# Designing a minibinder against signal peptidase

Signal peptidase target: MKTKIALGLVAAVVLTQAGCTTKIKSLPMPAAVQTQNGQDVALYFGNQTHAPVKQSYGNKEFAVRVLRKVESSPEANCSIALEKAVQELRDYARAQHANAVVDVRTRFQHNESASSTEFTCGASLNGSTLAVRGDVVMLETQ

Starting minibinder: GSEFLRKLYEQNEDVFKHDADLAFKLEQALEQGVSDEEAVKIMRGAMKERGLLEEFDKAVREVEA

In silico complex, binder last:
């Protein structure tokens, strides 16, 4: 007697991803972001050691999207977006009279990095997008 | 991205830079291939929620000119 095997129709769901090609990338931190020369606001990524916090002005996040130009790559646009977001974060801290941003993280959607040597970016042929956040603080000067 | 949307984004960069989830929502819409008009509609709704609708509508008119 043949056992009738119920063939479960695995509906092959053809997921057509119309127009969505963004890749989440981990890219080398640009030298311009790594250098502290001439900067009045220091950045400390993730758990990097810093002096004790004297005052906190809260967490701040800046997002940047760089739309593709004819001669720029998605990766180059990611670096531009990071540098702009970092500059916004430093400018905000300066306006608060803070001297540092600590626990700095880079993010695209739900993908977050606390690395000081690489950053997270959403890269596509149409543009590159990321956010940078951190705790704006006055560190003790010792 | 169209030149129209690029200019419109640049004129409203202040809103997007302060709201990462809005910026990511716009990114998702643009990468899904929505029309410029649909992208403006998404932006307009977000600006209305933030009390910036009059400034946004002015920016749209200026870019269209």
């Amino acid at each position: 007697m043949k056992t009738k095997i119920a063939l479960g129709l695995v509906a092959a769901v053809v997921l057509t991803q119309a127009g969505c090609t963004t890749k989440i990338k981990s890219l080398p931190m640009p030298a311009a972001v790594q250098t502290q020369n001439g900067q009045d606001v220091a950045l400390y990524f993730g758990n990097q050691t810093h002096a004790p916090v004297k005052q906190s002005y809260g967490n701040k996040e800046f997002a940047v999207r760089v739309l593709r130009k004819v001669e720029s790559s998605p990766e180059a646009n990611c670096s531009i977006a990071l540098e702009k977001a970092v500059q916004e974060l430093r400018d905000y801290a300066r306006a608060q009279h803070a001297n540092a941003v600590v626990d700095v993280r880079t993010r695209f959607q739900h993908n977050e990095s606390a690395s000081s040597t690489e950053f997270t970016c959403g890269a596509s042929l149409n543009g590159s997008t990321l956010a940078v956040r951190g705790d704006v603080v006055m560190l003790e000067t010792q | 991205g169209s030149e129209f949307l690029r200019k419109l984004y640049e004129q409203n960069e202040d809103v997007f830079k302060h709201d990462a989830d809005l910026a990511f929502k716009l990114e998702q819409a643009l990468e899904q291939g929505v029309s410029d008009e649909e992208a403006v509609k998404i932006m307009r709704g977000a600006m209305k929620e933030r009390g910036l609708l009059e400034e946004f509508d002015k920016a749209v008119r200026e870019v269209e000119a």

All structures and binding outcomes here come from computation, and none has been measured.

## Helix 2 and the target's strands and loops

Problem: The starting design is our first template. What happens when D21E lengthens an acidic side chain on binder helix 2?

Solution: The mutation is predicted to be strongly deleterious. Binder D21 forms a salt bridge with target R107, whereas the E21 candidate cannot be placed reliably on the target. Since the charge is unchanged, side-chain reach probably matters. We keep D21.

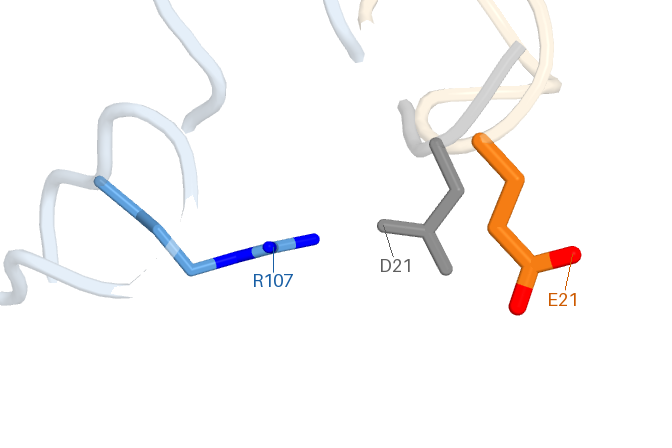
D21E is overlaid on the earlier pose beside target R107, with the old side chain gray, the new one orange and the target blue. Dashes in these pictures mark polar contacts in a single prediction; the text counts only contacts that most of the models share.

Problem: How does L30K, which puts a charge farther along helix 2, fare?

Solution: It is expected to reduce affinity sharply, so the template stands. Binder L30 only grazes target R65, and with lysine no dependable binding arrangement emerges. Repulsion between the two positive side chains is a plausible cause.

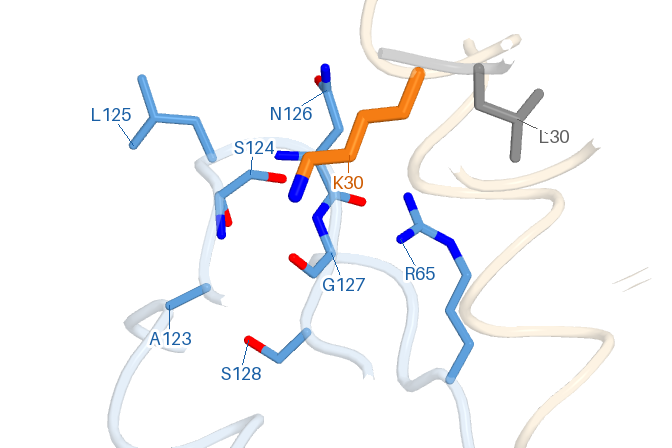
L30K is overlaid on the earlier pose near target R65, S124 and N126.

Problem: What if the same leucine becomes its isomer, through L30I?

Solution: This is predicted to be beneficial. Where leucine brushed target R65, isoleucine rests against N126 in a target loop. Branching closer to the backbone may put its nonpolar surface within reach of that loop. I30 enters the template.

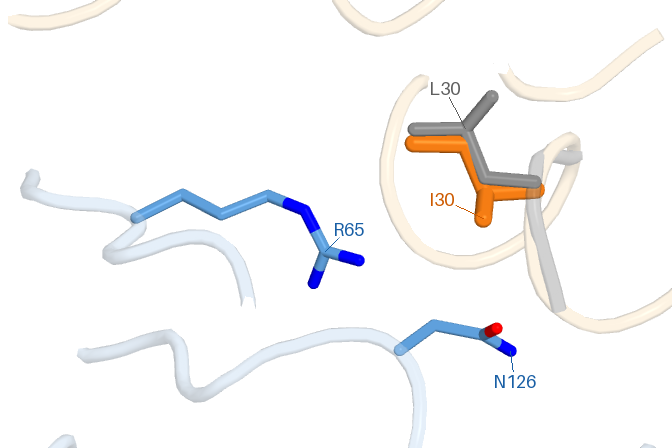
L30I is shown with target R65 and N126.

Problem: Next door on helix 2, E31R reverses a charge. What follows?

Solution: A large loss of affinity is expected. Binder E31 has a salt bridge to target R65, hydrogen-bonds to target S124 and N126, and lies against N126. The arginine candidate has no trustworthy pose, perhaps because it brings a bulky cation toward R65 and cannot accept hydrogen bonds as glutamate does. E31 stays.

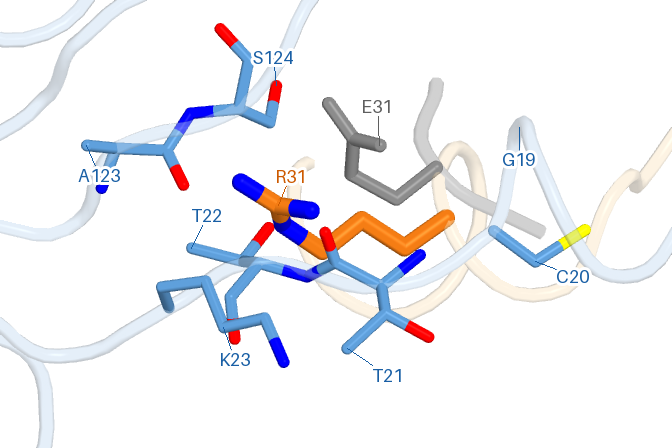
E31R is overlaid on the earlier pose near target C20, T21, T22 and S124.

## Helix 1 and the middle of helix 2

Problem: On binder helix 1, what does E10H do?

Solution: It is predicted to be highly deleterious and is dropped. Binder E10 leans on target L67, while histidine leaves the binder's placement uncertain. That contact alone hardly explains so large an effect; the lost negative charge or the rigid ring may be responsible.

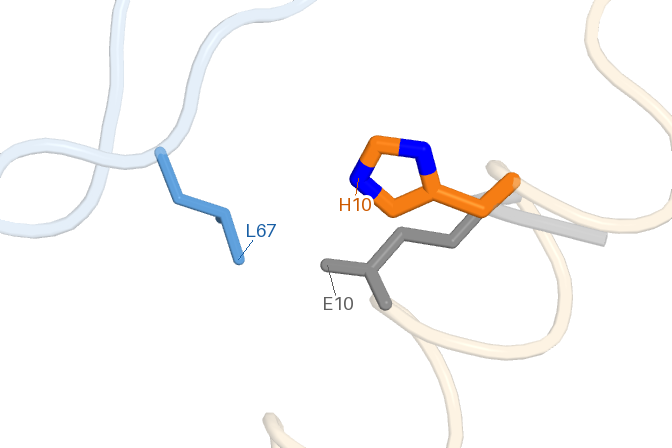
E10H is shown beside target L67.

Problem: Back on helix 2, how does position 21 respond to D21R?

Solution: Affinity is expected to fall steeply. Arginine replaces the acidic partner of target R107 with a like charge, and no reliable complex is modelled. Taken with D21E, this suggests that the site needs both a negative charge and a short side chain. The template keeps aspartate.

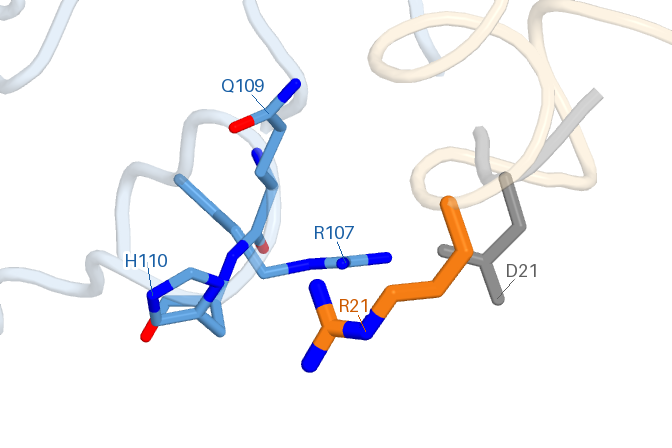
D21R is overlaid on the earlier pose near target R107, Q109 and H110.

Problem: F24M exchanges an aromatic ring in the middle of helix 2 for a flexible chain. Which way does the prediction move?

Solution: The mutation is predicted to be deleterious. Binder F24 lies across target R107, F108, Q109, T129 and L130. Methionine covers much the same patch, giving up T129 and reaching A131. A broad, rigid ring probably fits this surface more closely and loses less freedom on binding. F24 remains.

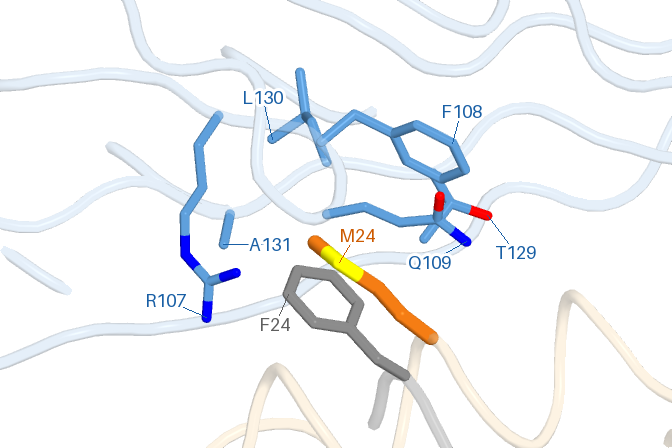
F24M is shown against target R107, F108, Q109, T129, L130 and A131.

Problem: What comes of pairing R6D on helix 1 with Q32A on helix 2?

Solution: Together they are expected to enhance affinity, and both join the template. Binder D6 sits against target L67, as R6 did. Binder Q32 had no consistent partner, and alanine just skims target A18. Binder G1 also gains a backbone hydrogen bond to target N126. An acid may suit the neighbourhood of target R65 better than arginine does, but neither mutation can be credited alone.

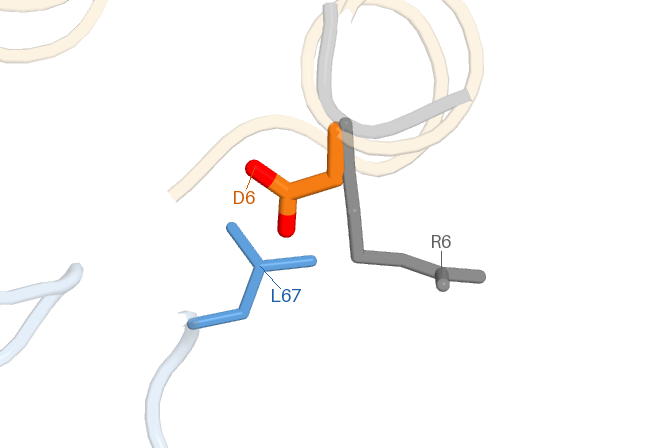
R6D is shown beside target L67.

Problem: A20G and F24A both shrink side chains on helix 2. What is their joint effect?

Solution: The pair is predicted to be severely deleterious, and neither is kept. Binder A20 rested on target E61, to which glycine instead makes a backbone hydrogen bond. Of the broad target patch under binder F24, alanine reaches only F108. Binder D6 and E27 gain salt bridges to target R65, and E27 hydrogen-bonds to target S124, while binder G1 loses its bond to target N126. The new polar contacts apparently cannot make up for the lost packing, although glycine may also weaken the helix.

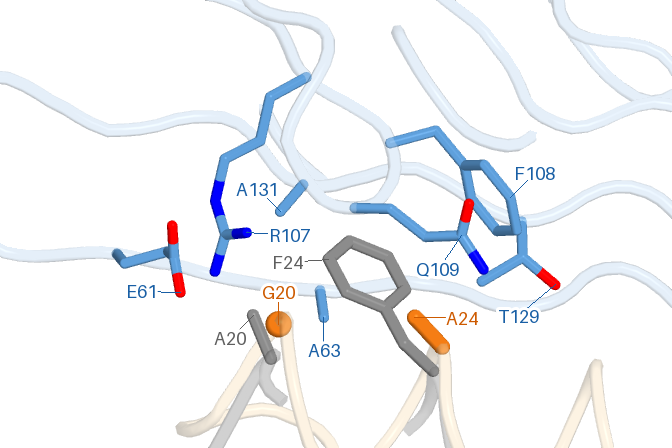
F24A and A20G are shown with target residues including E61, F108, Q109 and T129.

## Along helix 2

Problem: What should we expect from proline in helix 2, introduced by A32P?

Solution: This candidate is expected to reduce affinity. Alanine scarcely reached target A18, whereas proline settles against target C20 and T21. Binder E27 stops packing against target T22 and engages target R65 and T129. Hydrogen bonds from binder G1 to target N126 and from binder H18 to target K60 disappear. Proline lacks the amide hydrogen that a helix uses, so it may distort the backbone and shift the interface. A32 is retained.

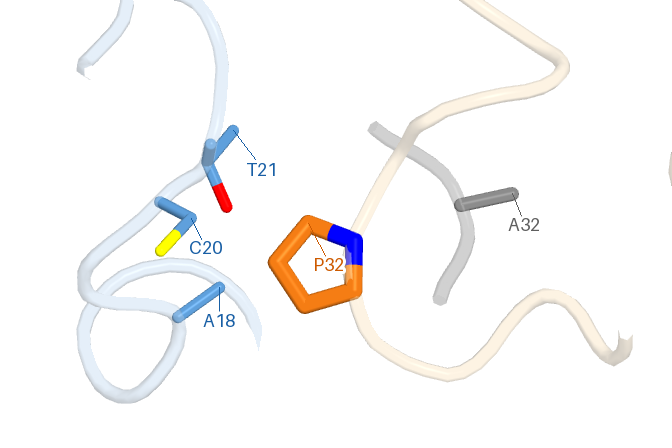
A32P is shown near target A18, C20 and T21, with the old binder overlaid on the new pose.

Problem: How does a branched hydrophobic residue compare with the ring, in F24I?

Solution: It is predicted to be deleterious. Isoleucine touches target F108 and Q109 but misses the rest of the patch that phenylalanine covers. As with methionine, being hydrophobic seems insufficient without the ring's size and shape. We stay with F24.

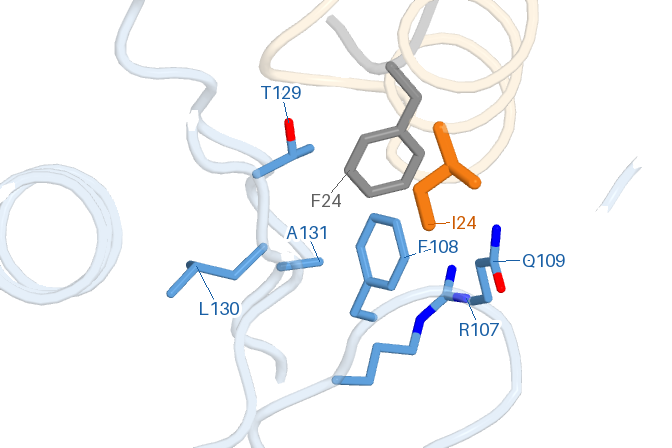
F24I is shown against target R107, F108, Q109, T129, L130 and A131.

Problem: One candidate combines N12L on helix 1 with Q28E and A29L on helix 2. How does it do?

Solution: The combination is predicted to be beneficial and becomes the template. Binder Q28 lightly touched target Q109, N12 and A29 had no lasting target contact, and none of the replacements has one. Binder E31 regains a salt bridge to target R65 that had lapsed. Meanwhile, binder Y9 loses its hydrogen bond to the R65 backbone, and binder H18 lets go of target K60 and F62. These contacts do not clearly explain the gain. The leucines might stabilize the binder's helices, but no mutation is tested separately.

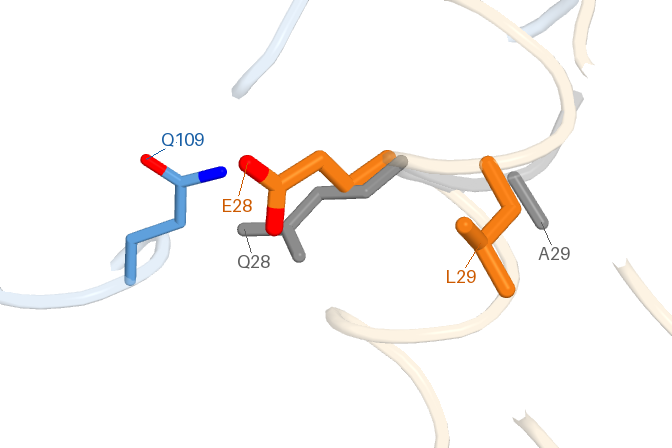
Q28E and A29L are shown with target Q109.

## Both helices around target R65 and L67

Problem: What does D6K, a charge reversal on helix 1, do to this template?

Solution: It is expected to reduce affinity greatly, so D6 stays. Aspartate lay against target L67, which lysine hardly reaches, although binder H18 recovers its contact with target F62. Looser packing and a positive charge near target R65 may both contribute. Arginine did pack here in the starting design, so charge may not be the whole story.

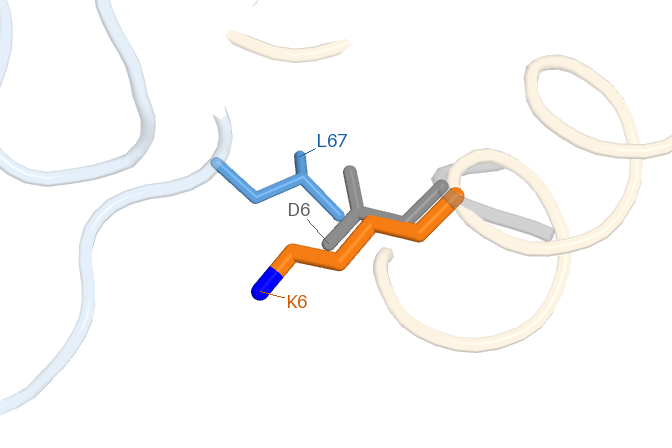
D6K is shown beside target L67.

Problem: E31H and A32E move a negative charge one step along helix 2. What is the result?

Solution: The double mutation is predicted to be deleterious. Binder H31 retains a hydrogen bond to target S124 and packing against N126, meets target C20 and T21, and hydrogen-bonds to T22. It gives up glutamate's salt bridge to target R65 and hydrogen bond to N126. Binder E32 only brushes target C20, where alanine had no regular contact. Elsewhere, binder D6 pairs with target R65 and binder F24 reaches target A131. A carboxylate at position 31 may be worth more than these additions, though E32 could share the blame. The template is unchanged.

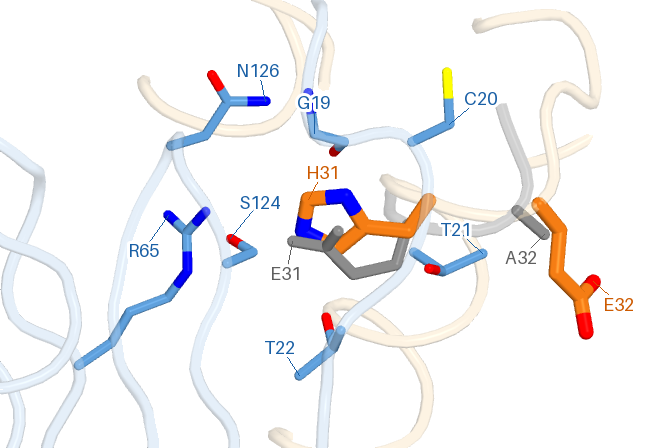
E31H and A32E are shown near target C20, T22, R65, S124 and N126, with the old binder overlaid on the new pose.

Problem: A23L enlarges a small side chain on helix 2. How is the extra bulk received?

Solution: It is expected to enhance affinity, and L23 is carried forward. Alanine made only glancing contact with target A63, while leucine nestles against target A63, V64, R65 and T129. Binder Y9 recovers its hydrogen bond to the R65 backbone, and binder H18 returns to target K60 and F62. Leucine probably fills spare room over the strands and seats the binder more snugly. Binder E31 loses its salt bridge to R65, so that bridge appears dispensable here.

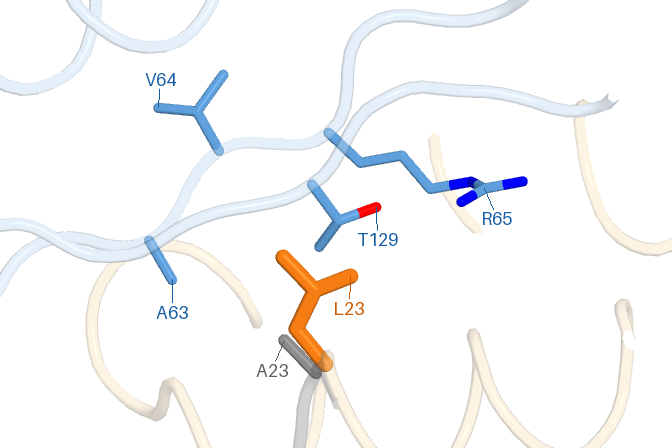
A23L is shown against target A63, V64, R65 and T129.

Problem: What happens when E10D shortens an acid on helix 1?

Solution: The mutation is predicted to be neutral, and the template keeps E10. Glutamate rests on target L67, while aspartate only just reaches it. This packing therefore seems to matter little, which points to charge or ring shape as the trouble with E10H.

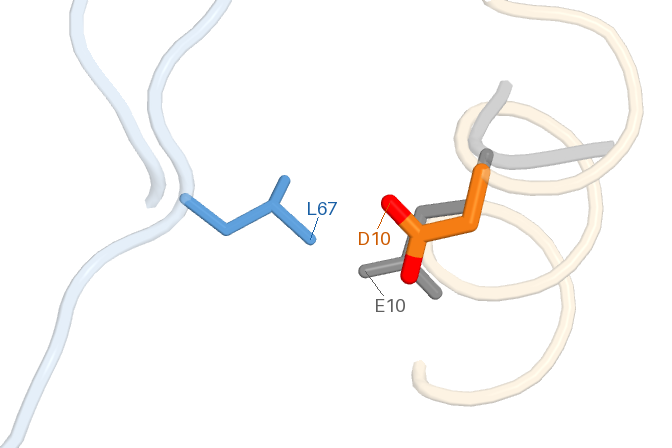
E10D is shown beside target L67.

## The whole interface

The best design is the A23L candidate, which carries R6D, N12L, A23L, Q28E, A29L, L30I and Q32A. Its interface is modelled with confidence, and it is predicted to bind far better than the start.

Final minibinder: GSEFLDKLYEQLEDVFKHDADLLFKLEELIEAGVSDEEAVKIMRGAMKERGLLEEFDKAVREVEA

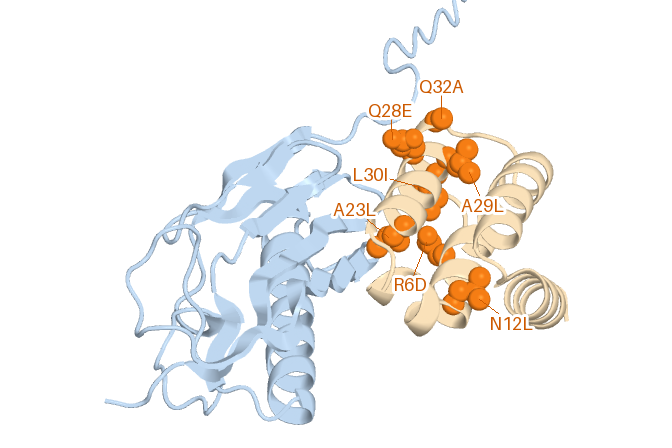
The final complex is shown with the target pale blue, the binder pale orange and the side chains that differ from the start as orange spheres.

What, then, does this target want? The predictions favor a hydrophobic centre on binder helix 2, with leucine at 23 over target A63, V64, R65 and T129, and phenylalanine at 24 over target F108, Q109, T129 and L130. Around it they favor a short acid at binder position 21 for target R107, isoleucine at 30 against target N126, and glutamate at 31 to hydrogen-bond with target S124 and N126. In the final model, binder E27 and E28 add hydrogen bonds to target T22 and Q109, respectively.

On helix 1, the predictions favor acids near target L67: aspartate at 6 and either acid at 10. Binder Y9 bonds to the backbone of target R65, binder K17 to the backbone of target A63 and the side chain of E88, and binder H18 to target K60, although no substitution tests these positions.

The predictions argue against lysine at binder positions 6 and 30, arginine at 21 and 31, histidine at 10, a longer acid at 21, proline at 32, and smaller, nonaromatic side chains at 24. Extra contacts alone do not ensure a predicted gain, as the fit of each side chain's shape and charge appears to count for more.